# Antibody mutations against a phage PVL protein

The target was the phage PVL protein of an unclassified Sepunavirus, possibly a single domain of it.

Target sequence: MVKIKRKIEMALPELIEYVWKNNIKEKTFYSNLDNSCVRFNRFQTVFIDDPINKDETFTVEVEEEITEKTKLDSVLEIYTNLDYTKSKFPDIHKSVSINDILGYTSNRIVTKCIYLVNEDDTMTLIWKDGELVK

Starting antibody Fv, with heavy and light chains each numbered sequentially: VH: EVQLVQSGAEVKKPGESLKISCKGSGYTFTDYLIGWVRQMPGKGLEWMGIIDPDDSDARYSPSFQGQVTISADKSISTAYLQWSSLKASDTAMYYCARLRLPSISYDFWGQGTLVTVSS VL: DIQMTQSPSSLSASVGDRVTITCRASQSIRRFLNWYQQKPGKAPKLLIYAASSLQSGVPSRFSGSGSGTDFTLTISSLQPEDFATYYCQQSDSLPITFGQGTKVEVK

Predicted structure:
Amino acid sequence: MVKIKRKIEMALPELIEYVWKNNIKEKTFYSNLDNSCVRFNRFQTVFIDDPINKDETFTVEVEEEITEKTKLDSVLEIYTNLDYTKSKFPDIHKSVSINDILGYTSNRIVTKCIYLVNEDDTMTLIWKDGELVK
Amino acid sequence: EVQLVQSGAEVKKPGESLKISCKGSGYTFTDYLIGWVRQMPGKGLEWMGIIDPDDSDARYSPSFQGQVTISADKSISTAYLQWSSLKASDTAMYYCARLRLPSISYDFWGQGTLVTVSS
Amino acid sequence: DIQMTQSPSSLSASVGDRVTITCRASQSIRRFLNWYQQKPGKAPKLLIYAASSLQSGVPSRFSGSGSGTDFTLTISSLQPEDFATYYCQQSDSLPITFGQGTKVEVK
């Protein structure tokens, strides 16, 4: 099952709960407001090194499973055209789901695969031949 | 330099046959499809069909299916448009053009062949 | 078959004018829309491919926009050499079809 990474903002209680629930270890988080530090050691012990206001947030990278309805920032579609069968065609889509791409297809267009285009310009295969990649 | 050079103007009578040519140079002929486009006097562009010169697979507009034959000889980098029996209504300018993939666009055109059919 | 409708059929303009030509497809063609220029006695010349991509050697005053069914060719500042007939053409599916053309004439 393909997962994407998303950055979300968490308040301190939410951060602590997330780190403990997901067995995250040996990680330091910095407040978005003033870089105040919250640390977790190898035993998940939390250290709050600076005062933290209740309204301060921390940017946390979380994993989310992709569905055919998940909106994705940048994707590469590879398709064939039944009128030009010796070629495969690329198309870049922004802010679309897999279902959006498949609904935009004419009866001459056959989507072969879809890649997520990552921020580092690598690509991850997410859909092929009618199915999400597991 | 990419060029498509077409055969010269033709003056014909109804019922005569005709084969006009389009010779490609300056590129690998079999890497591109070749299309034929008709333009009647004072009118717009009409797509007639397209051929893959590598295997001679031709596809026709429904308006021209059975009316013309599109062929190619890749050994001499040449595509052809052919009528077995011309009609006065075939009087037009005929262009060949090279189709670029994946954009599916005609990036180079021949100079045109004027065909005049009159009794 | 996909029908392509251009608007207007003709227009009169002066050098320096901003000229806009529209093209509508009878069904979605995504971005598979090309624009050509044709001067009398000459073969058509590709200007824009894939709706908005400028062909090599074409002046930057030409631009294309649109996707789906509605497309626009814009000449930002008309030059004397731009008086010609302009055609849109879909390449989404065979048969390839052209718009009826737009003649741009000197005012």
């Amino acid at each position: 099952m393909v997962k994407i990474k998303r950055k979300i903002e968490m308040a301190l209680p939410e951060l602590i709960e997330y780190v403990w629930k997901n067995n995250i270890k040996e990680k330091t988080f910095y407040s978005n407001l003033d870089n105040s530090c919250v640390r977790f050691n190898r035993f998940q012990t939390v250290f709050i090194d600076d005062p933290i206001n209740k309204d301060e947030t921390f940017t946390v990278e979380v994993e989310e499973e992709i569905t055919e309805k998940t909106k994705l920032d940048s994707v590469l579609e590879i398709y064939t055209n039944l009128d030009y069968t010796k070629s495969k065609f690329p198309d870049i889509h922004k802010s679309v789901s897999i279902n959006d791409i498949l609904g935009y297809t004419s009866n001459r267009i056959v989507t072969k695969c879809i890649y997520l285009v990552n921020e580092d310009d690598t690509m991850t295969l997410i859909w092929k031949d009618g199915e999400l990649v597991k | 330099e990419v060029q498509l050079v077409q055969s010269g103007a033709e003056v014909k009578k109804p019922g005569e046959s005709l084969k006009i040519s389009c010779k490609g140079s300056g590129y690998t002929f079999t890497d591109y499809l070749i299309g034929w486009v008709r333009q009647m006097p004072g009118k717009g562009l009409e797509w007639m069909g397209i051929i893959d010169p590598d295997d001679s697979d031709a596809r026709y507009s429904p308006s021209f299916q059975g009316q013309v034959t599109i062929s190619a000889d890749k050994s001499i980098s040449t595509a052809y448009l052919q009528w077995s029996s011309l009609k006065a209504s075939d009087t037009a300018m005929y262009y060949c053009a090279r189709l670029r993939l994946p954009s599916i666009s005609y990036d180079f055109w021949g100079q045109g062949t004027l065909v005049t059919v009159s009794s | 078959d996909i029908q392509m409708t251009q608007s207007p059929s003709s227009l009169s303009a002066s050098v320096g004018d901003r000229v806009t030509i529209t093209c509508r497809a009878s069904q979605s063609i995504r971005r598979f829309l090309n624009w050509y220029q044709q001067k009398p006695g000459k073969a058509p010349k590709l200007l824009i491919y894939a709706a908005s991509s400028l062909q090599s050697g074409v002046p930057s005053r030409f631009s294309g926009s649109g996707s789906g069914t509605d497309f626009t060719l814009t000449i930002s500042s008309l030059q004397p050499e731009d008086f010609a007939t302009y055609y849109c053409q879909q390449s989404d599916s065979l048969p390839i079809t052209f718009g009826q053309g737009t003649k741009v004439e000197v005012k």

Every structure and effect here was computed rather than measured, by comparing predicted interfaces from one design to the next.

## 1. Heavy P102R

The starting antibody, which served as the template, had no reliable placement on the target, so heavy P102 in CDR-H3 had no assignable partners. In the prediction, P102R appeared to impair binding. The mutant was equally hard to place, and no contact explained the effect of trading a rigid ring for a flexible, charged side chain.

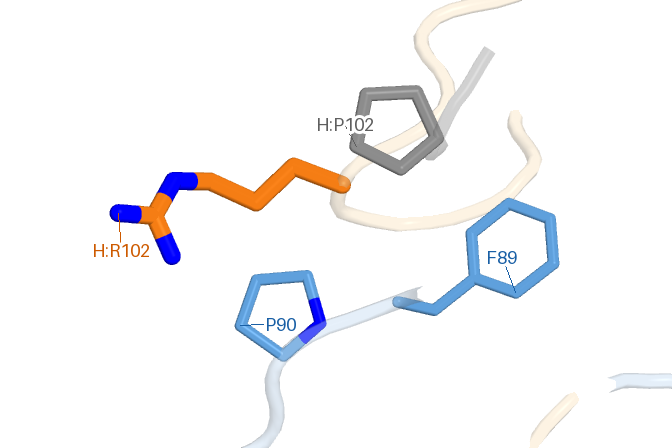
Heavy P102R beside target F89 and P90, with the old side chain gray, the new one orange and target residues blue. The close-ups each come from a single predicted structure, whose polar contacts are dashed; some don't hold up in repeat predictions, and the text doesn't count them.

## 2. Heavy I104T/S105P and light F32G

These mutations altered CDR-H3 and CDR-L1, where none of the old residues had dependable contacts. With all three, the predicted affinity fell, and the complex remained uncertain. Losing two large hydrophobic side chains may have mattered, as may the new proline's constraint on the backbone.

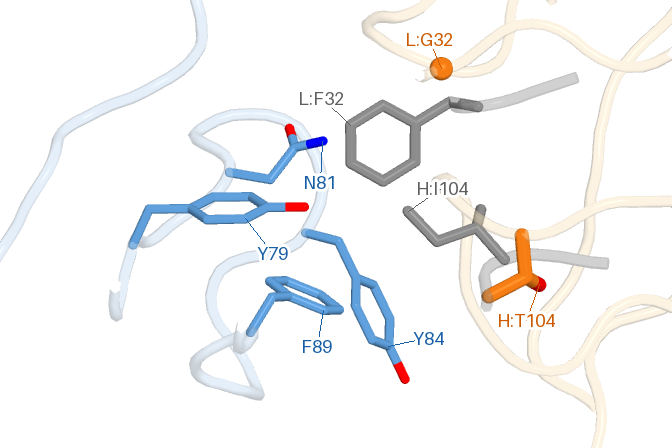
Heavy I104T and light F32G with target Y79, N81, Y84 and F89.

## 3. Light R30N

The partners of light R30, in CDR-L1, were likewise unknown. Were it replaced by asparagine, the model suggested, binding would probably be compromised. No trustworthy arrangement emerged, so loss of the positive charge was only a possible cause.

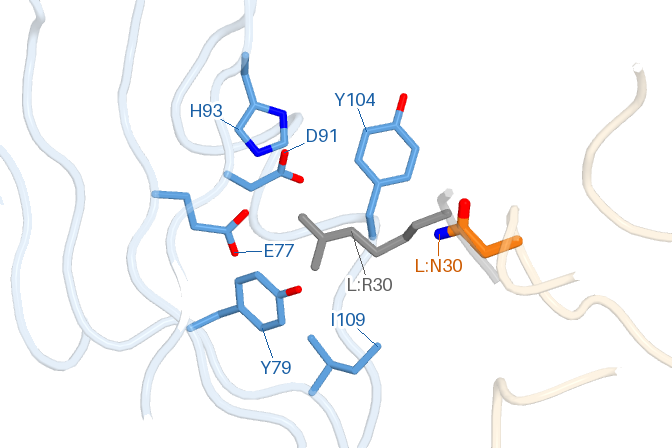
Light R30N with target E77, Y79, D91, H93, Y104 and I109.

## 4. Heavy L99M and light S93P/L94S

Heavy L99 lay in CDR-H3 and light S93 and L94 in CDR-L3, all without defined target contacts. Together, the mutations appeared to weaken predicted binding. The antibody still had no settled position, and the three effects could not be separated.

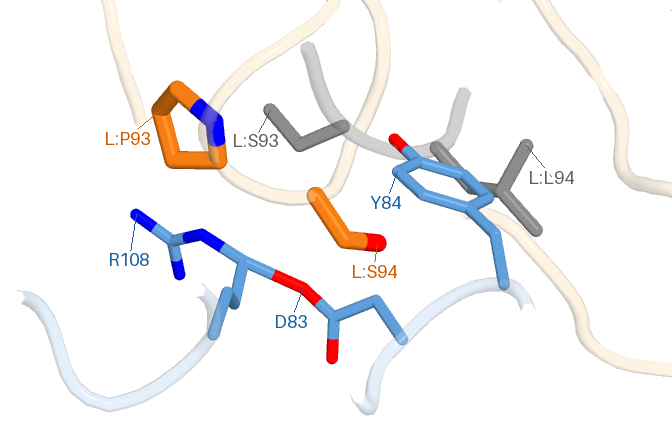
Light S93P/L94S with target D83, Y84 and R108.

## 5. Heavy L99I and light S28R/L94F

This mutant exchanged two leucines for other hydrophobic residues and added a charge to CDR-L1, again at positions with no established partners. With these mutations, the computed affinity dropped. The model offered no dependable interface to explain why.

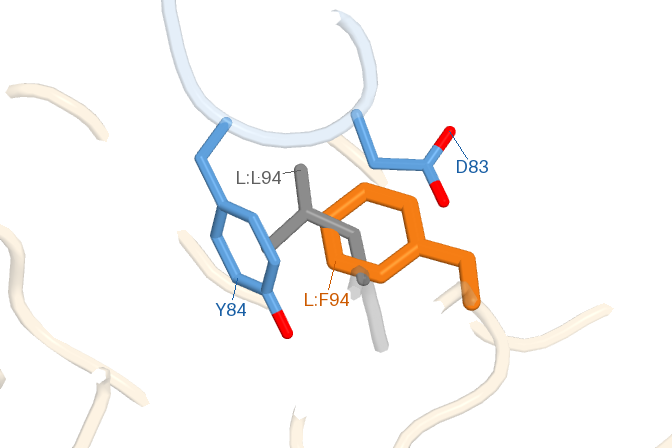
Light L94F with target D83 and Y84.

## 6. Heavy I104D

Here heavy I104, whose contacts were still unresolved, was mutated alone. An aspartate there would probably compromise binding, according to the prediction, and the docking stayed uncertain. Both threonine and aspartate had now featured in weaker mutants, hinting that this position preferred a hydrophobic side chain.

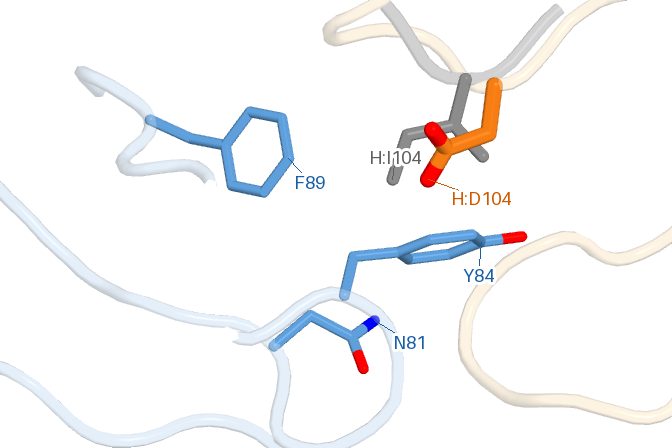
Heavy I104D with target N81, Y84 and F89.

## 7. Light S91V

Light S91, in CDR-L3, had no identifiable partner either. S91V appeared to improve modelled binding, and this mutant became the template. The antibody now took a credible position, with the backbone of light V91 hydrogen-bonded to target Y84. Because serine has the same backbone atoms, the benefit was probably indirect: the branched valine may have steadied the loop in a suitable shape.

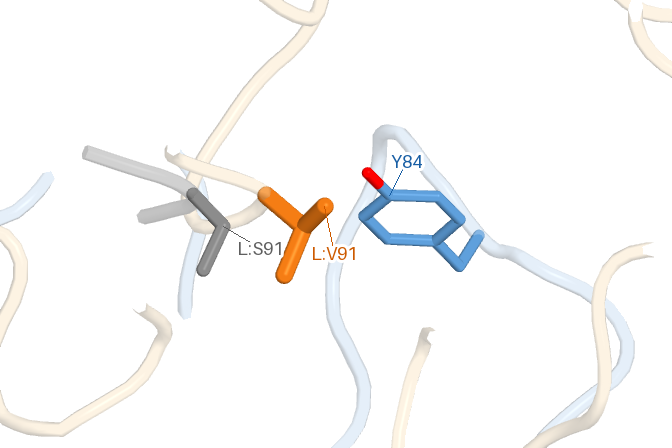
Light S91V with target Y84.

## 8. Heavy R59I and light D92P/S93R

In the new template, heavy R59 of CDR-H2 grazed target L82, D83 and T85. The backbone of light D92 hydrogen-bonded to target N81, and light S93 rested against target R108. With the three mutations, predicted affinity fell sharply, and the defined docking was lost. Proline might have disturbed the backbone bond, or the new arginine might have repelled target R108, but no mutation could be singled out.

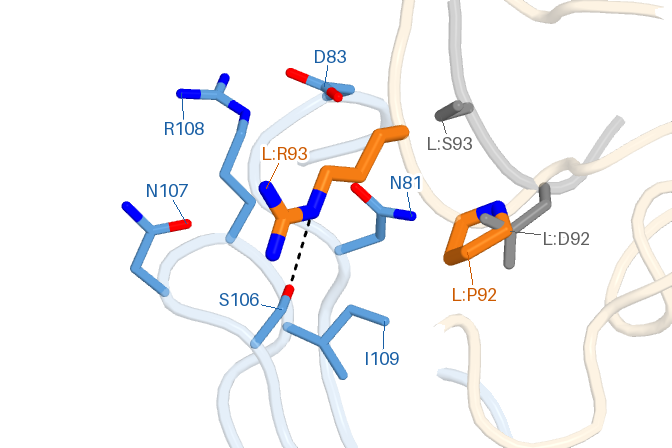
Light D92P/S93R with target N81, D83, S106, N107, R108 and I109.

## 9. Light I29V/F32K/D92F

Light I29 made no lasting contact, light F32 only brushed target Y79, and light D92 supplied the backbone bond to target N81. If all three were mutated, the model indicated, binding would probably be greatly improved. This mutant became the template, retaining S91V.

Light K32 formed a salt bridge with target D91, while light F92 kept the backbone bond and added packing against target I109. Light V29 remained out of steady contact, and light S93 no longer leaned on target R108. The new charge pair and hydrophobic contact, both on target strands, plausibly drove the gain, although their shares were unknown.

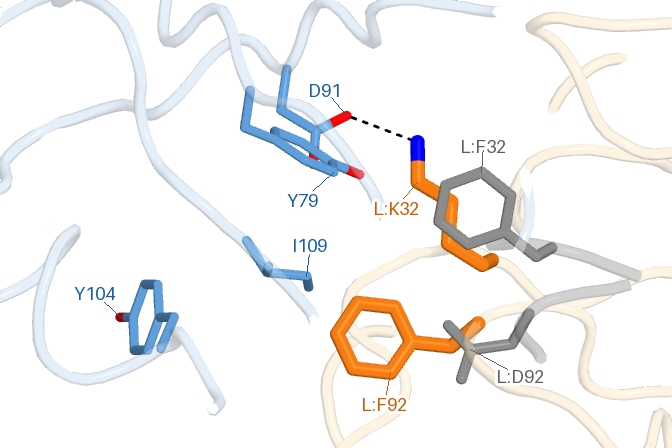
Light F32K/D92F with target Y79, D91, Y104 and I109.

## 10. Heavy D55E and light R30F/V91W

Heavy D55, in CDR-H2, had no consistent partner. Light R30 formed salt bridges with target E77 and D91 and lay against target Y79, while light V91 made the backbone bond to target Y84. The combination appeared to impair predicted binding severely, leaving no reliable complex. Phenylalanine could not replace the salt bridges, and tryptophan may have crowded CDR-L3. The earlier result with light R30N also fitted a need for positive charge.

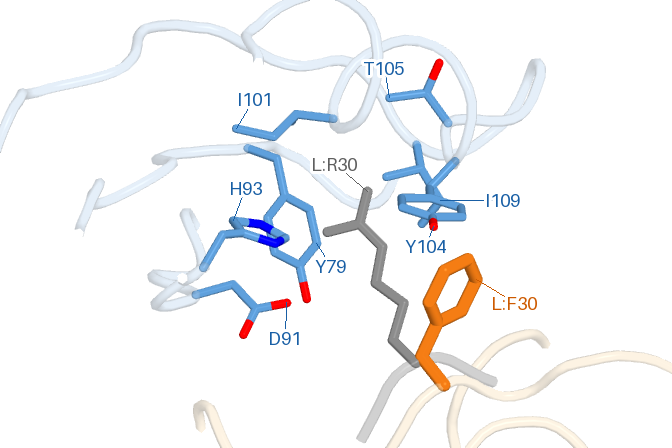
Light R30F with target Y79, D91, H93, I101, Y104, T105 and I109.

## 11. Light L94A

Light L94 packed against target D83 and Y84, and its backbone hydrogen-bonded to target D83. With L94A, the modelled affinity fell steeply.

Alanine kept both interactions with target D83 but no longer reached Y84. Heavy L101 lost its packing on target Y84 and S87, and light V91 lost its backbone bond. New contacts, from heavy L33 to target Y84, light R30 to target Y104 and light F92 to target T105, evidently did not compensate. The leucine probably helped hold target Y84 where both chains could engage it.

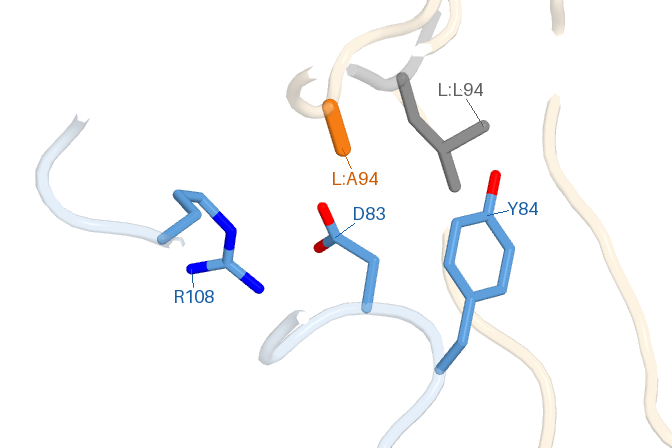
Light L94A with target D83, Y84 and R108.

## 12. Light S93D

Light S93 made only glancing contact with target D83. If it became aspartate, binding would probably be badly compromised, by the model's estimate. The mutant could no longer be placed with confidence. Repulsion from target D83 was a plausible cause, despite the positive target R108 nearby.

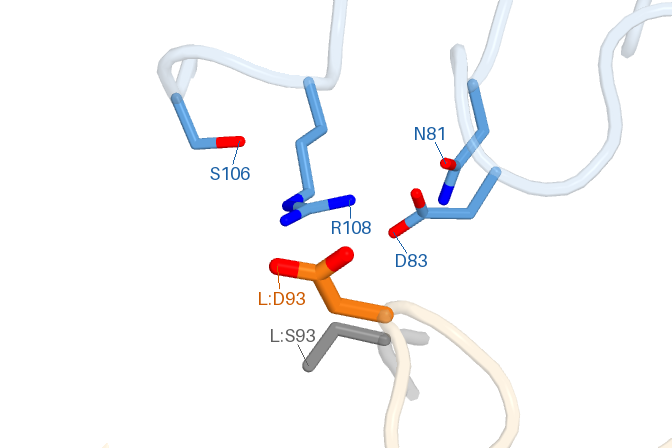
Light S93D with target N81, D83, S106 and R108.

## 13. Light F92R

Light F92 lay against target I109 and made the backbone bond to target N81. F92R appeared to weaken computed binding.

The arginine preserved both contacts and added a hydrogen bond to the backbone of target Y104. Light S28 also gained packing on target Y104, as did heavy L33 on target Y84 and heavy L101 on target T85. However, heavy D52 lost its salt bridge with target K86, and heavy L101 left target S87. The antibody seemed to have shifted, perhaps giving up more on the heavy side than it gained.

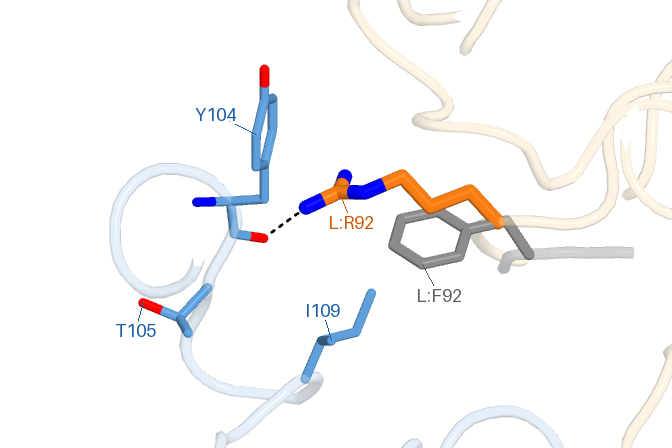
Light F92R with target Y104, T105 and I109.

## 14. Light S93L

The template still carried light S93, just skimming target D83. With S93L, the predicted affinity rose, and the mutation was kept. Leucine packed against target R108, probably along the aliphatic part of its side chain. An uncharged residue could fill this space without repelling either target D83 or R108, consistent with the poorer results for aspartate and, in a combined mutant, arginine.

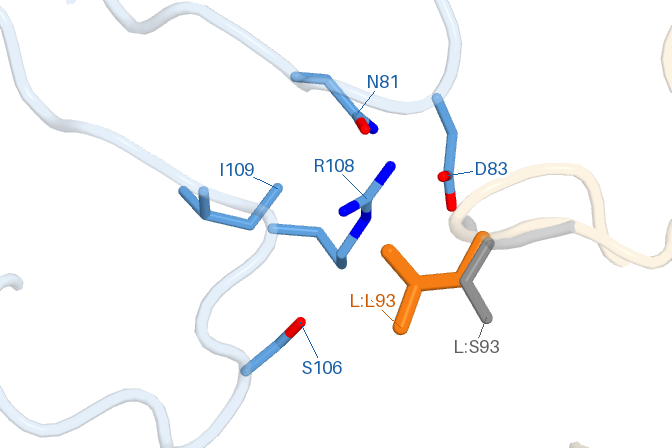
Light S93L with target N81, D83, S106, R108 and I109.

## The resulting antibody

The best design carried light I29V/F32K/S91V/D92F/S93L and an unchanged heavy chain. Its predicted binding was far better than that of the starting antibody, though the interface was modelled with only moderate confidence.

Final sequence: VH: EVQLVQSGAEVKKPGESLKISCKGSGYTFTDYLIGWVRQMPGKGLEWMGIIDPDDSDARYSPSFQGQVTISADKSISTAYLQWSSLKASDTAMYYCARLRLPSISYDFWGQGTLVTVSS VL: DIQMTQSPSSLSASVGDRVTITCRASQSVRRKLNWYQQKPGKAPKLLIYAASSLQSGVPSRFSGSGSGTDFTLTISSLQPEDFATYYCQQVFLLPITFGQGTKVEVK

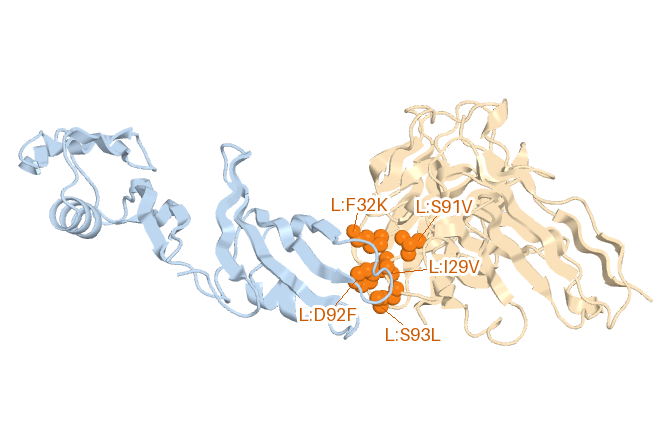
The final complex, with the target pale blue, the antibody pale orange and side chains that differ from the start as orange spheres.

## What the predictions favored

The predictions favored hydrophobic packing around target Y84 and F89. Heavy L101, I104 and light L94 met the tyrosine, while heavy L101, P102 and I104 covered the phenylalanine. Charge pairs flanked this patch: positive light R30 and K32 faced acidic target E77 and D91, and negative heavy D52 paired with target K86.

CDR-L3 supplied backbone hydrogen bonds to target N81, D83 and Y84. Its preferred side chains were all nonpolar: a compact valine at light 91, phenylalanine at light 92 against target I109, and leucines at light 93 and 94. Heavy R59 remained close to the like charge of target R108, but was never mutated alone.

The clearest things to avoid were shortening light L94 and placing an acid at light 93. Arginine at light 92 was also disfavored. Evidence from uncertain complexes and combined mutants argued, less firmly, for keeping light R30 positive and heavy P102 and I104 nonpolar.